Q: The target is Protein Abitram, from Panpulmonata, possibly a single domain: MIELEVSNTNIQHMDNLQKMRPPSVIDRYFKKRFKTDVQNKTGEDQLILTHSNRVCVVCIADSHPLIREGKIATKVSFEDKGWNRLDNKFSGKSKRGAQWLDSQAPLCQVTCSDGSLYTLVCCIKGQLIEVNERLLQKPHLITEKPCGEGYLGVLLPGLKWYEREMQKLKSEEEYQSILESRENNLT

The starting minibinder is: MKFKDFGDRILYATRLWDEFIEIISPAKKLTEDDQAEILQKILKFFKENGDAENLKKFLKDIVGEEFSKKKLEILERFIKRVEKILQ

Backbone model:
Amino acid sequence: MIELEVSNTNIQHMDNLQKMRPPSVIDRYFKKRFKTDVQNKTGEDQLILTHSNRVCVVCIADSHPLIREGKIATKVSFEDKGWNRLDNKFSGKSKRGAQWLDSQAPLCQVTCSDGSLYTLVCCIKGQLIEVNERLLQKPHLITEKPCGEGYLGVLLPGLKWYEREMQKLKSEEEYQSILESRENNLT
Amino acid sequence: MKFKDFGDRILYATRLWDEFIEIISPAKKLTEDDQAEILQKILKFFKENGDAENLKKFLKDIVGEEFSKKKLEILERFIKRVEKILQ
């Protein structure tokens, strides 16, 4: 008689298969870059999906306190005093509504159930192409699917600056070294 | 075709944009700002749509009717490349 042991084996097997799956289409097309300690706050890291065509998708990193500390996001806002990312419209040749943002410019703010407030930034200098408006109605996506449906926005760096902006971001290998260094310092 | 998956939407939008930048943008002498506007339009199209019939209409809209009339060979080359991406 095959009992719960078969069920547990199936769960473990499913988890291992997911870890061994071929990279998603995103993983094959985009490379990962990281901005660490955003706003000089240790561990508030963000992930940027990059490509040589200059399209950049801005996310939070899995190590961000929002995820690492199990925060429950209750509100995501793309506006605050002095900035609004929802009114970003291109208008033909005039550039009306287009926003050129610096890497430190706020992109959104996240309010959590415990009252915590996190500011997430653009990470890369460029034109703001879009923000993920689904987060207005489904803020939980930011922690549940951070490098997927919970992405923050899309930026397009200028041709002149793209390579310099890439050099300012951490590679995946550099980021893993930073994470290991943080683990050692916690002792 | 439905592009509900975040990865598929971003992938197909950026590949379409690459073909536009390669084939159409030089012939129209578009600026970086014009190119970024096109990317935004493409991303919005795949976010809210995915119907093949609407795609053809959308492609003609972003290329422009005046250009299409004058540069039919370039338009046809662009459309063929896009159709291969989406097969």

A: Every structure and binding outcome here is a computational prediction, not a measurement.

Q: The first variant changes the binder's tryptophan 17 to asparagine (helix 1) and leucine 39 to tryptophan (helix 2). Both originals touch target Val55 and Leu156. What happens?

A: It underperforms badly in silico, with no reliable pose. Removing a large ring while enlarging a nearby residue may spoil the fit against this hydrophobic patch.

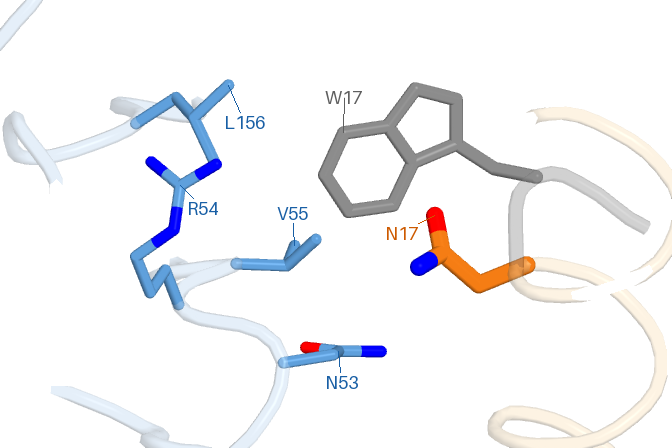
Tryptophan 17 to asparagine is overlaid on the earlier pose near Asn53, Val55 and Leu156, with the old side chain gray, the new orange and the target blue. Dashes in these pictures mark polar contacts in a single prediction; only those that persist from model to model count as bonds in the text.

Q: What about phenylalanine 6 to threonine, isoleucine 10 to leucine, tryptophan 17 to asparagine and glutamate 32 to phenylalanine? In helix 1, Phe6 and Ile10 share target Ile26; in helix 2, Glu32 hydrogen-bonds to target Leu159's backbone.

A: This also underperforms heavily, without a credible placement. Losing two aromatic side chains plausibly strips away too much packing.

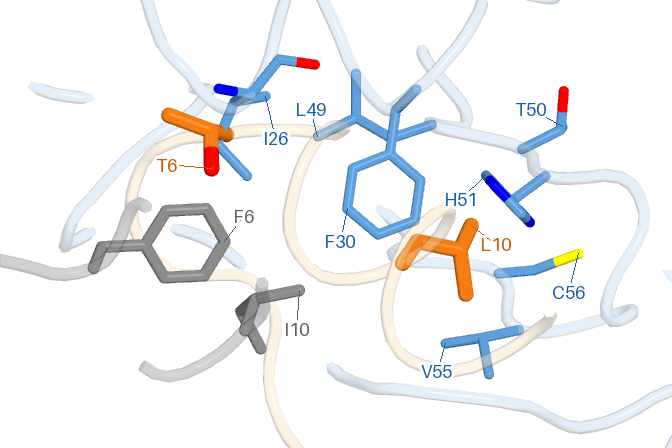
Phenylalanine 6 to threonine and isoleucine 10 to leucine are overlaid on the earlier pose near target Ile26 and Phe30.

Q: Next come glycine 7 to serine, threonine 14 to isoleucine, tryptophan 17 to tyrosine and glutamine 40 to lysine. In helix 1, Gly7 grazes target Ile26 and Thr14 meets Tyr29 and Val55; helix 2's Gln40 hydrogen-bonds to target Ile129's backbone.

A: The variant underperforms in silico. The binder shifts, bringing Ser7 to target Gly148 and Ile14 to Phe30. Tyr17 misses target Leu156 and Lys40 lacks the backbone bond, both plausible costs.

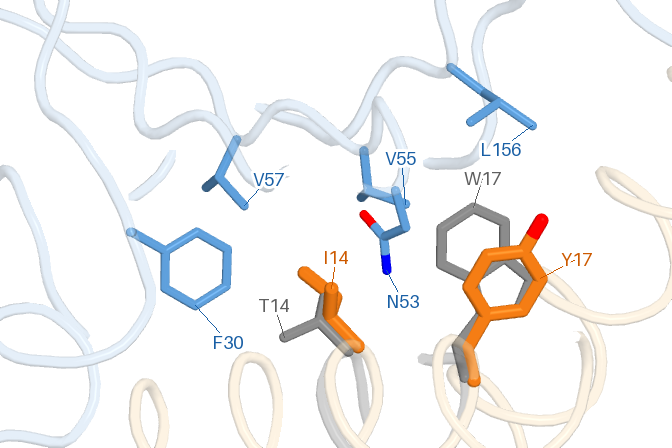
Threonine 14 to isoleucine and tryptophan 17 to tyrosine appear near target Phe30, Val55 and Leu156, with the old binder overlaid on the new pose.

Q: And arginine 9 to tyrosine with aspartate 33 to glutamate? Helix 1's Arg9 forms a salt bridge with target Glu130; helix 2's Asp33 hydrogen-bonds to target Gln127.

A: The pair underperforms. Glu33 bonds to target Trp100 instead, while Tyr9 only brushes Glu130. Binder Lys47 picks up that salt bridge, but perhaps compensates incompletely.

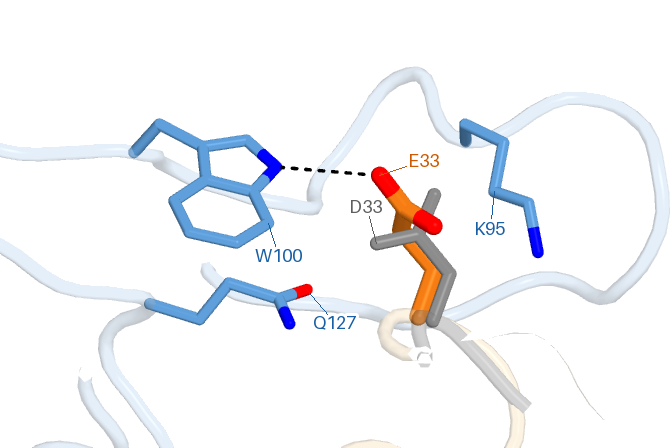
Aspartate 33 to glutamate is shown near target Lys95, Trp100 and Gln127.

Q: How about phenylalanine 6 to histidine, threonine 14 to isoleucine, tryptophan 17 to alanine and glutamate 32 to leucine? Phe6 sits against target Ile26, Val57 and Tyr151.

A: In silico, it underperforms by a wide margin. The pose moves, His6 goes to target Arg134 and Glu149, and Ala17 makes no lasting contact. Leu32 finds target Trp100 and Leu156, probably too little to replace the aromatic packing.

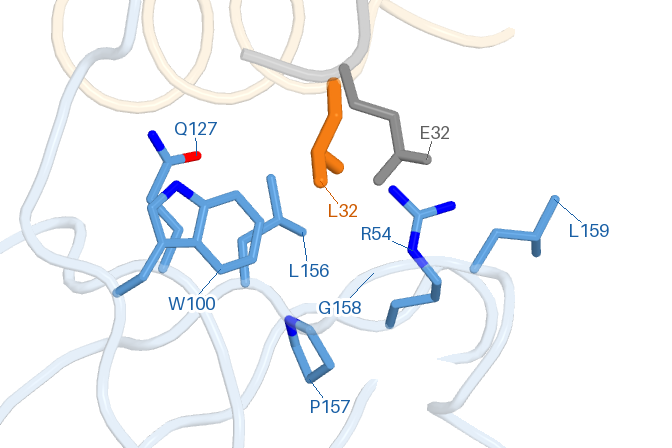
Glutamate 32 to leucine is shown near target Trp100, Leu156 and Leu159.

Q: Consider leucine 11 to tryptophan, glutamate 32 to arginine, aspartate 33 to glutamate and glutamate 37 to proline. Helix 1's Leu11 touches target Val25 and Tyr29; helix 2's Glu37 touches target Phe90.

A: The result is severe underperformance. Trp11 and Pro37 keep those partners, but the binder shifts and Glu33 disengages. Arg32 lands near target Arg54, suggesting repulsion, and proline may distort the helix.

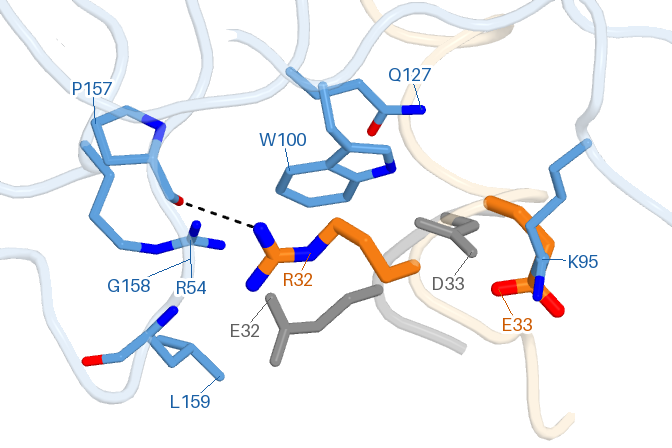
Glutamate 32 to arginine and aspartate 33 to glutamate are shown near target Arg54, Trp100 and Gln127.

Q: What of glutamate 32 to tyrosine and leucine 39 to tyrosine, where the originals contact target Leu159 and Leu156 respectively?

A: They underperform sharply in silico. Tyr32 packs broadly around target Trp100 and Leu156, but Tyr39 loses Leu156, and helix 1 sheds contacts. The rings may be too bulky here.

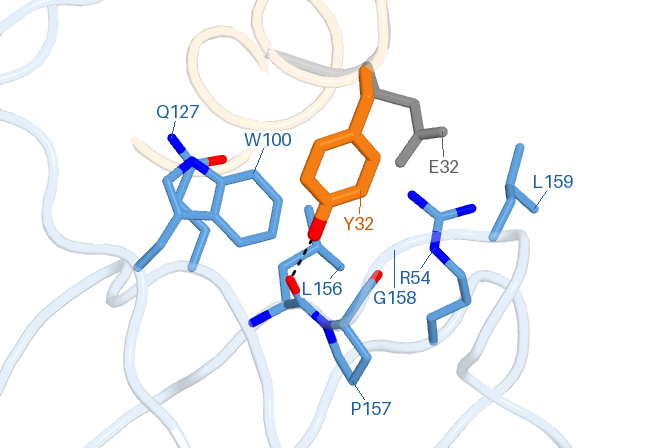
Glutamate 32 to tyrosine is shown near target Trp100, Gln127 and Leu156.

Q: And glycine 7 to serine with isoleucine 21 to glutamine, both in helix 1? Gly7 skims target Ile26; Ile21 has no regular partner.

A: This outperforms in silico and becomes the incumbent, carrying both edits forward. Ser7 rests on Ile26, Gln21 approaches target Arg54, and binder Glu32 gains a salt bridge with Arg54. Serine may also steady the helix, though neither edit is tested alone.

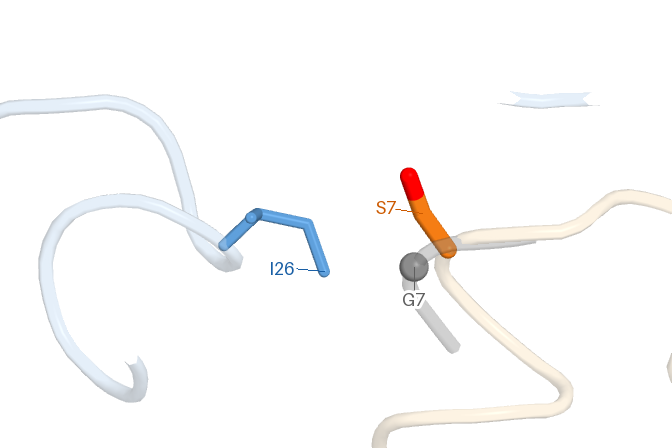
Glycine 7 to serine is shown beside target Ile26.

Q: How do phenylalanine 6 to tyrosine and glutamine 40 to valine fare? Phe6 now touches target Val57, Gly148, Glu149 and Tyr151; Gln40 lies against Phe90 and Ile129.

A: They underperform the incumbent greatly, yielding no trustworthy pose. The added hydroxyl may not fit, and valine's side chain cannot hydrogen-bond to the target backbone.

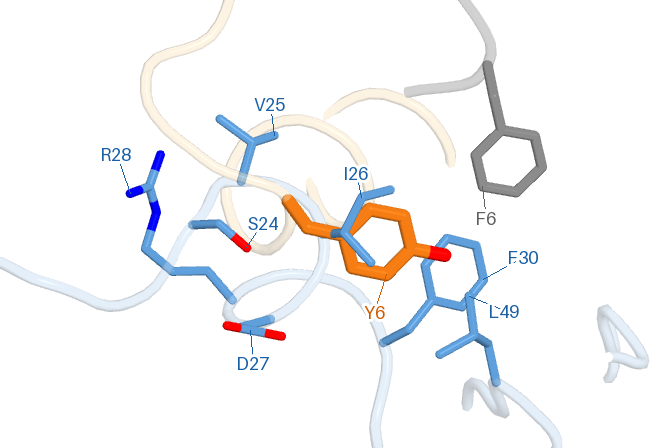
Phenylalanine 6 to tyrosine is overlaid on the earlier pose near target Ile26 and Phe30.

Q: What about threonine 14 to phenylalanine and glutamine 35 to isoleucine? Thr14 lies against target Tyr29 and Val55; helix 2's Gln35 grazes target Arg54.

A: The variant underperforms drastically, and its placement is uncertain. A ring may overcrowd threonine's small space.

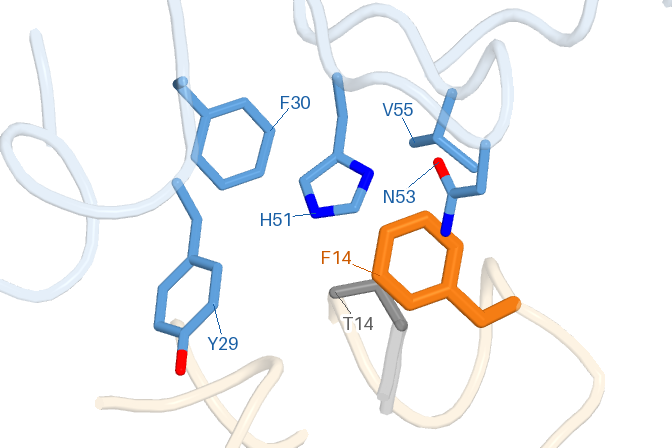
Threonine 14 to phenylalanine is shown near target Tyr29, Phe30 and Val55.

Q: Take arginine 15 to valine and tryptophan 17 to leucine. Helix 1's Arg15 leans on target Tyr29; Trp17 covers Asn53, Val55 and Leu156.

A: Underperformance in silico is large. Val15 loses contact, Leu17 hardly reaches Asn53 and Val55, and the binder shifts. Both replacements seem too short.

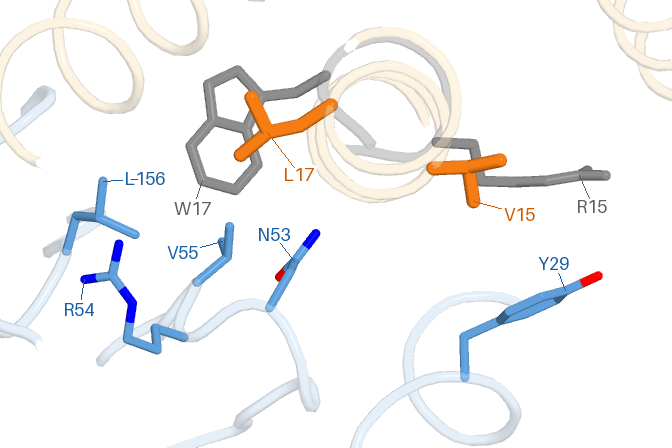
Arginine 15 to valine and tryptophan 17 to leucine are shown near target Tyr29, Asn53 and Val55.

Q: And tryptophan 17 to histidine, threonine 31 to serine, leucine 43 to threonine and leucine 86 to glycine? Helix 2's Leu43 touches target Val154; Thr31 (loop) and Leu86 (helix 5) lack steady target contacts.

A: This underperforms markedly, with no dependable pose. Smaller, more polar residues at 17 and 43 probably cover the target's hydrophobic surface poorly.

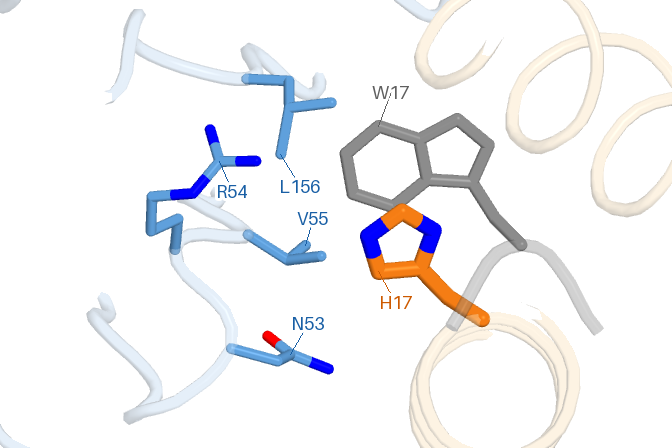
Tryptophan 17 to histidine is shown near target Asn53, Val55 and Leu156.

Q: What about leucine 11 to valine, glutamate 32 to aspartate, aspartate 33 to glutamate and glutamine 35 to glutamate? The originals touch target Tyr29, Arg54, Gln127 and Arg54 respectively.

A: The variant outperforms in silico and becomes the incumbent, with all four edits retained. Val11 adds target Ile26, Asp32 meets Trp100, Glu33 reaches Lys95 and Trp100, and Glu35 takes over the Arg54 salt bridge. The acids seem to suit this positive surface collectively, since Glu33 also appears in underperforming variants.

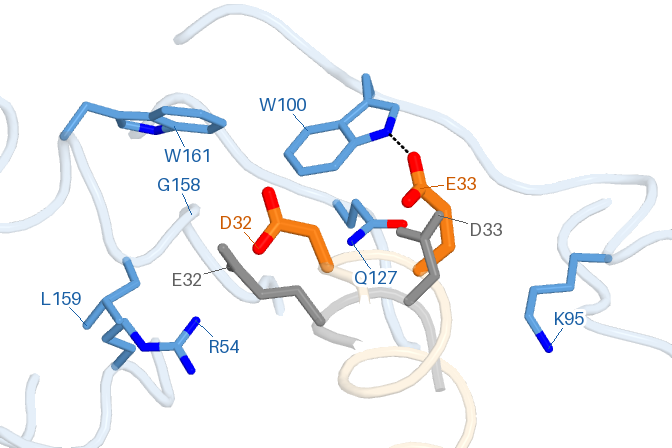
Glutamate 32 to aspartate and aspartate 33 to glutamate are shown near target Arg54, Lys95 and Trp100.

Q: Now take serine 7 to lysine, arginine 15 to phenylalanine, aspartate 32 to serine and aspartate 34 to tryptophan. The first three touch target Ile26, Tyr29 and Trp100 respectively; helix 2's Asp34 pairs with target Lys95.

A: It underperforms the incumbent by far. The first three keep those partners, but Trp34 makes no stable contact. Losing the salt bridge and negative charge is a likely cost.

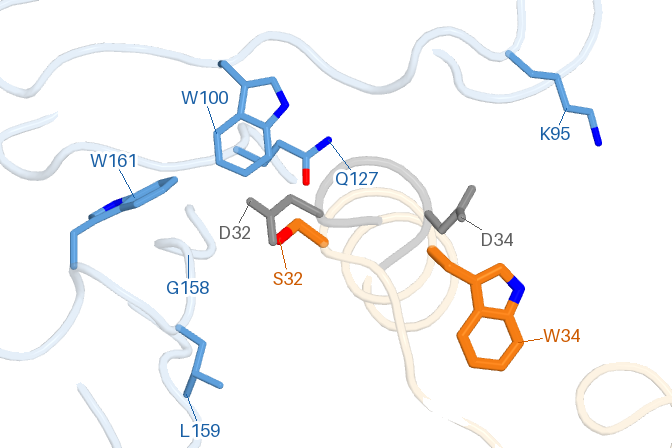
Aspartate 32 to serine and aspartate 34 to tryptophan are shown near target Lys95 and Trp100.

Q: And threonine 14 to valine with leucine 72 to methionine? Thr14 now also touches target Phe30 and His51; helix 5's Leu72 has no steady target contact.

A: In silico, the pair underperforms. Val14 loses His51, binder Gln21 loses a hydrogen bond to target Arg54, and Met72 stays uninvolved. Threonine's hydroxyl may suit this partly polar spot.

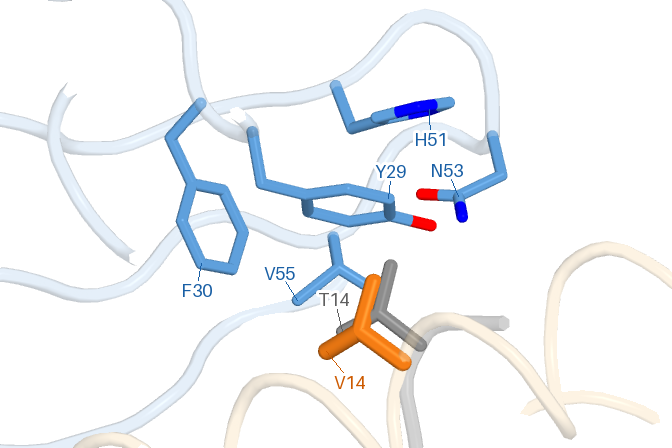
Threonine 14 to valine is shown near target Phe30, His51 and Val55.

Q: Which design is best overall?

A: The incumbent with Ser7, Val11, Gln21, Asp32, Glu33 and Glu35, which outperforms the start in silico and has a confidently predicted interface: MKFKDFSDRIVYATRLWDEFQEIISPAKKLTDEDEAEILQKILKFFKENGDAENLKKFLKDIVGEEFSKKKLEILERFIKRVEKILQ

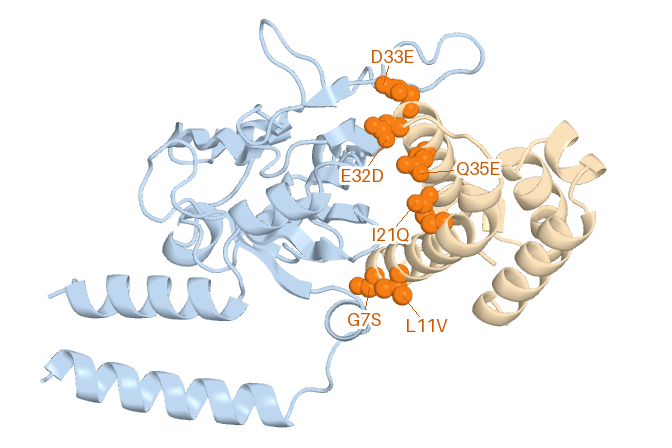
The final complex shows the target pale blue, the binder pale orange and side chains changed from the start as orange spheres.

Q: What does this target want from a binder?

A: The predictions favor Phe6 and Trp17 as helix 1 anchors, with compact Ser7, Val11 and Thr14, hydrophobic Ile10, and Arg9 facing target Glu130. On helix 2, they favor leucines at 39 and 43, Gln40 bonding to target backbone, and acids at 32 to 35 and 37 around target Arg54, Lys95 and Trp100.

Edits always came in groups, so individual effects remain inferences. Still, the predictions argue against shrinking Trp17, replacing Phe6, putting rings at 14 or 39, and placing positive charge near target Arg54.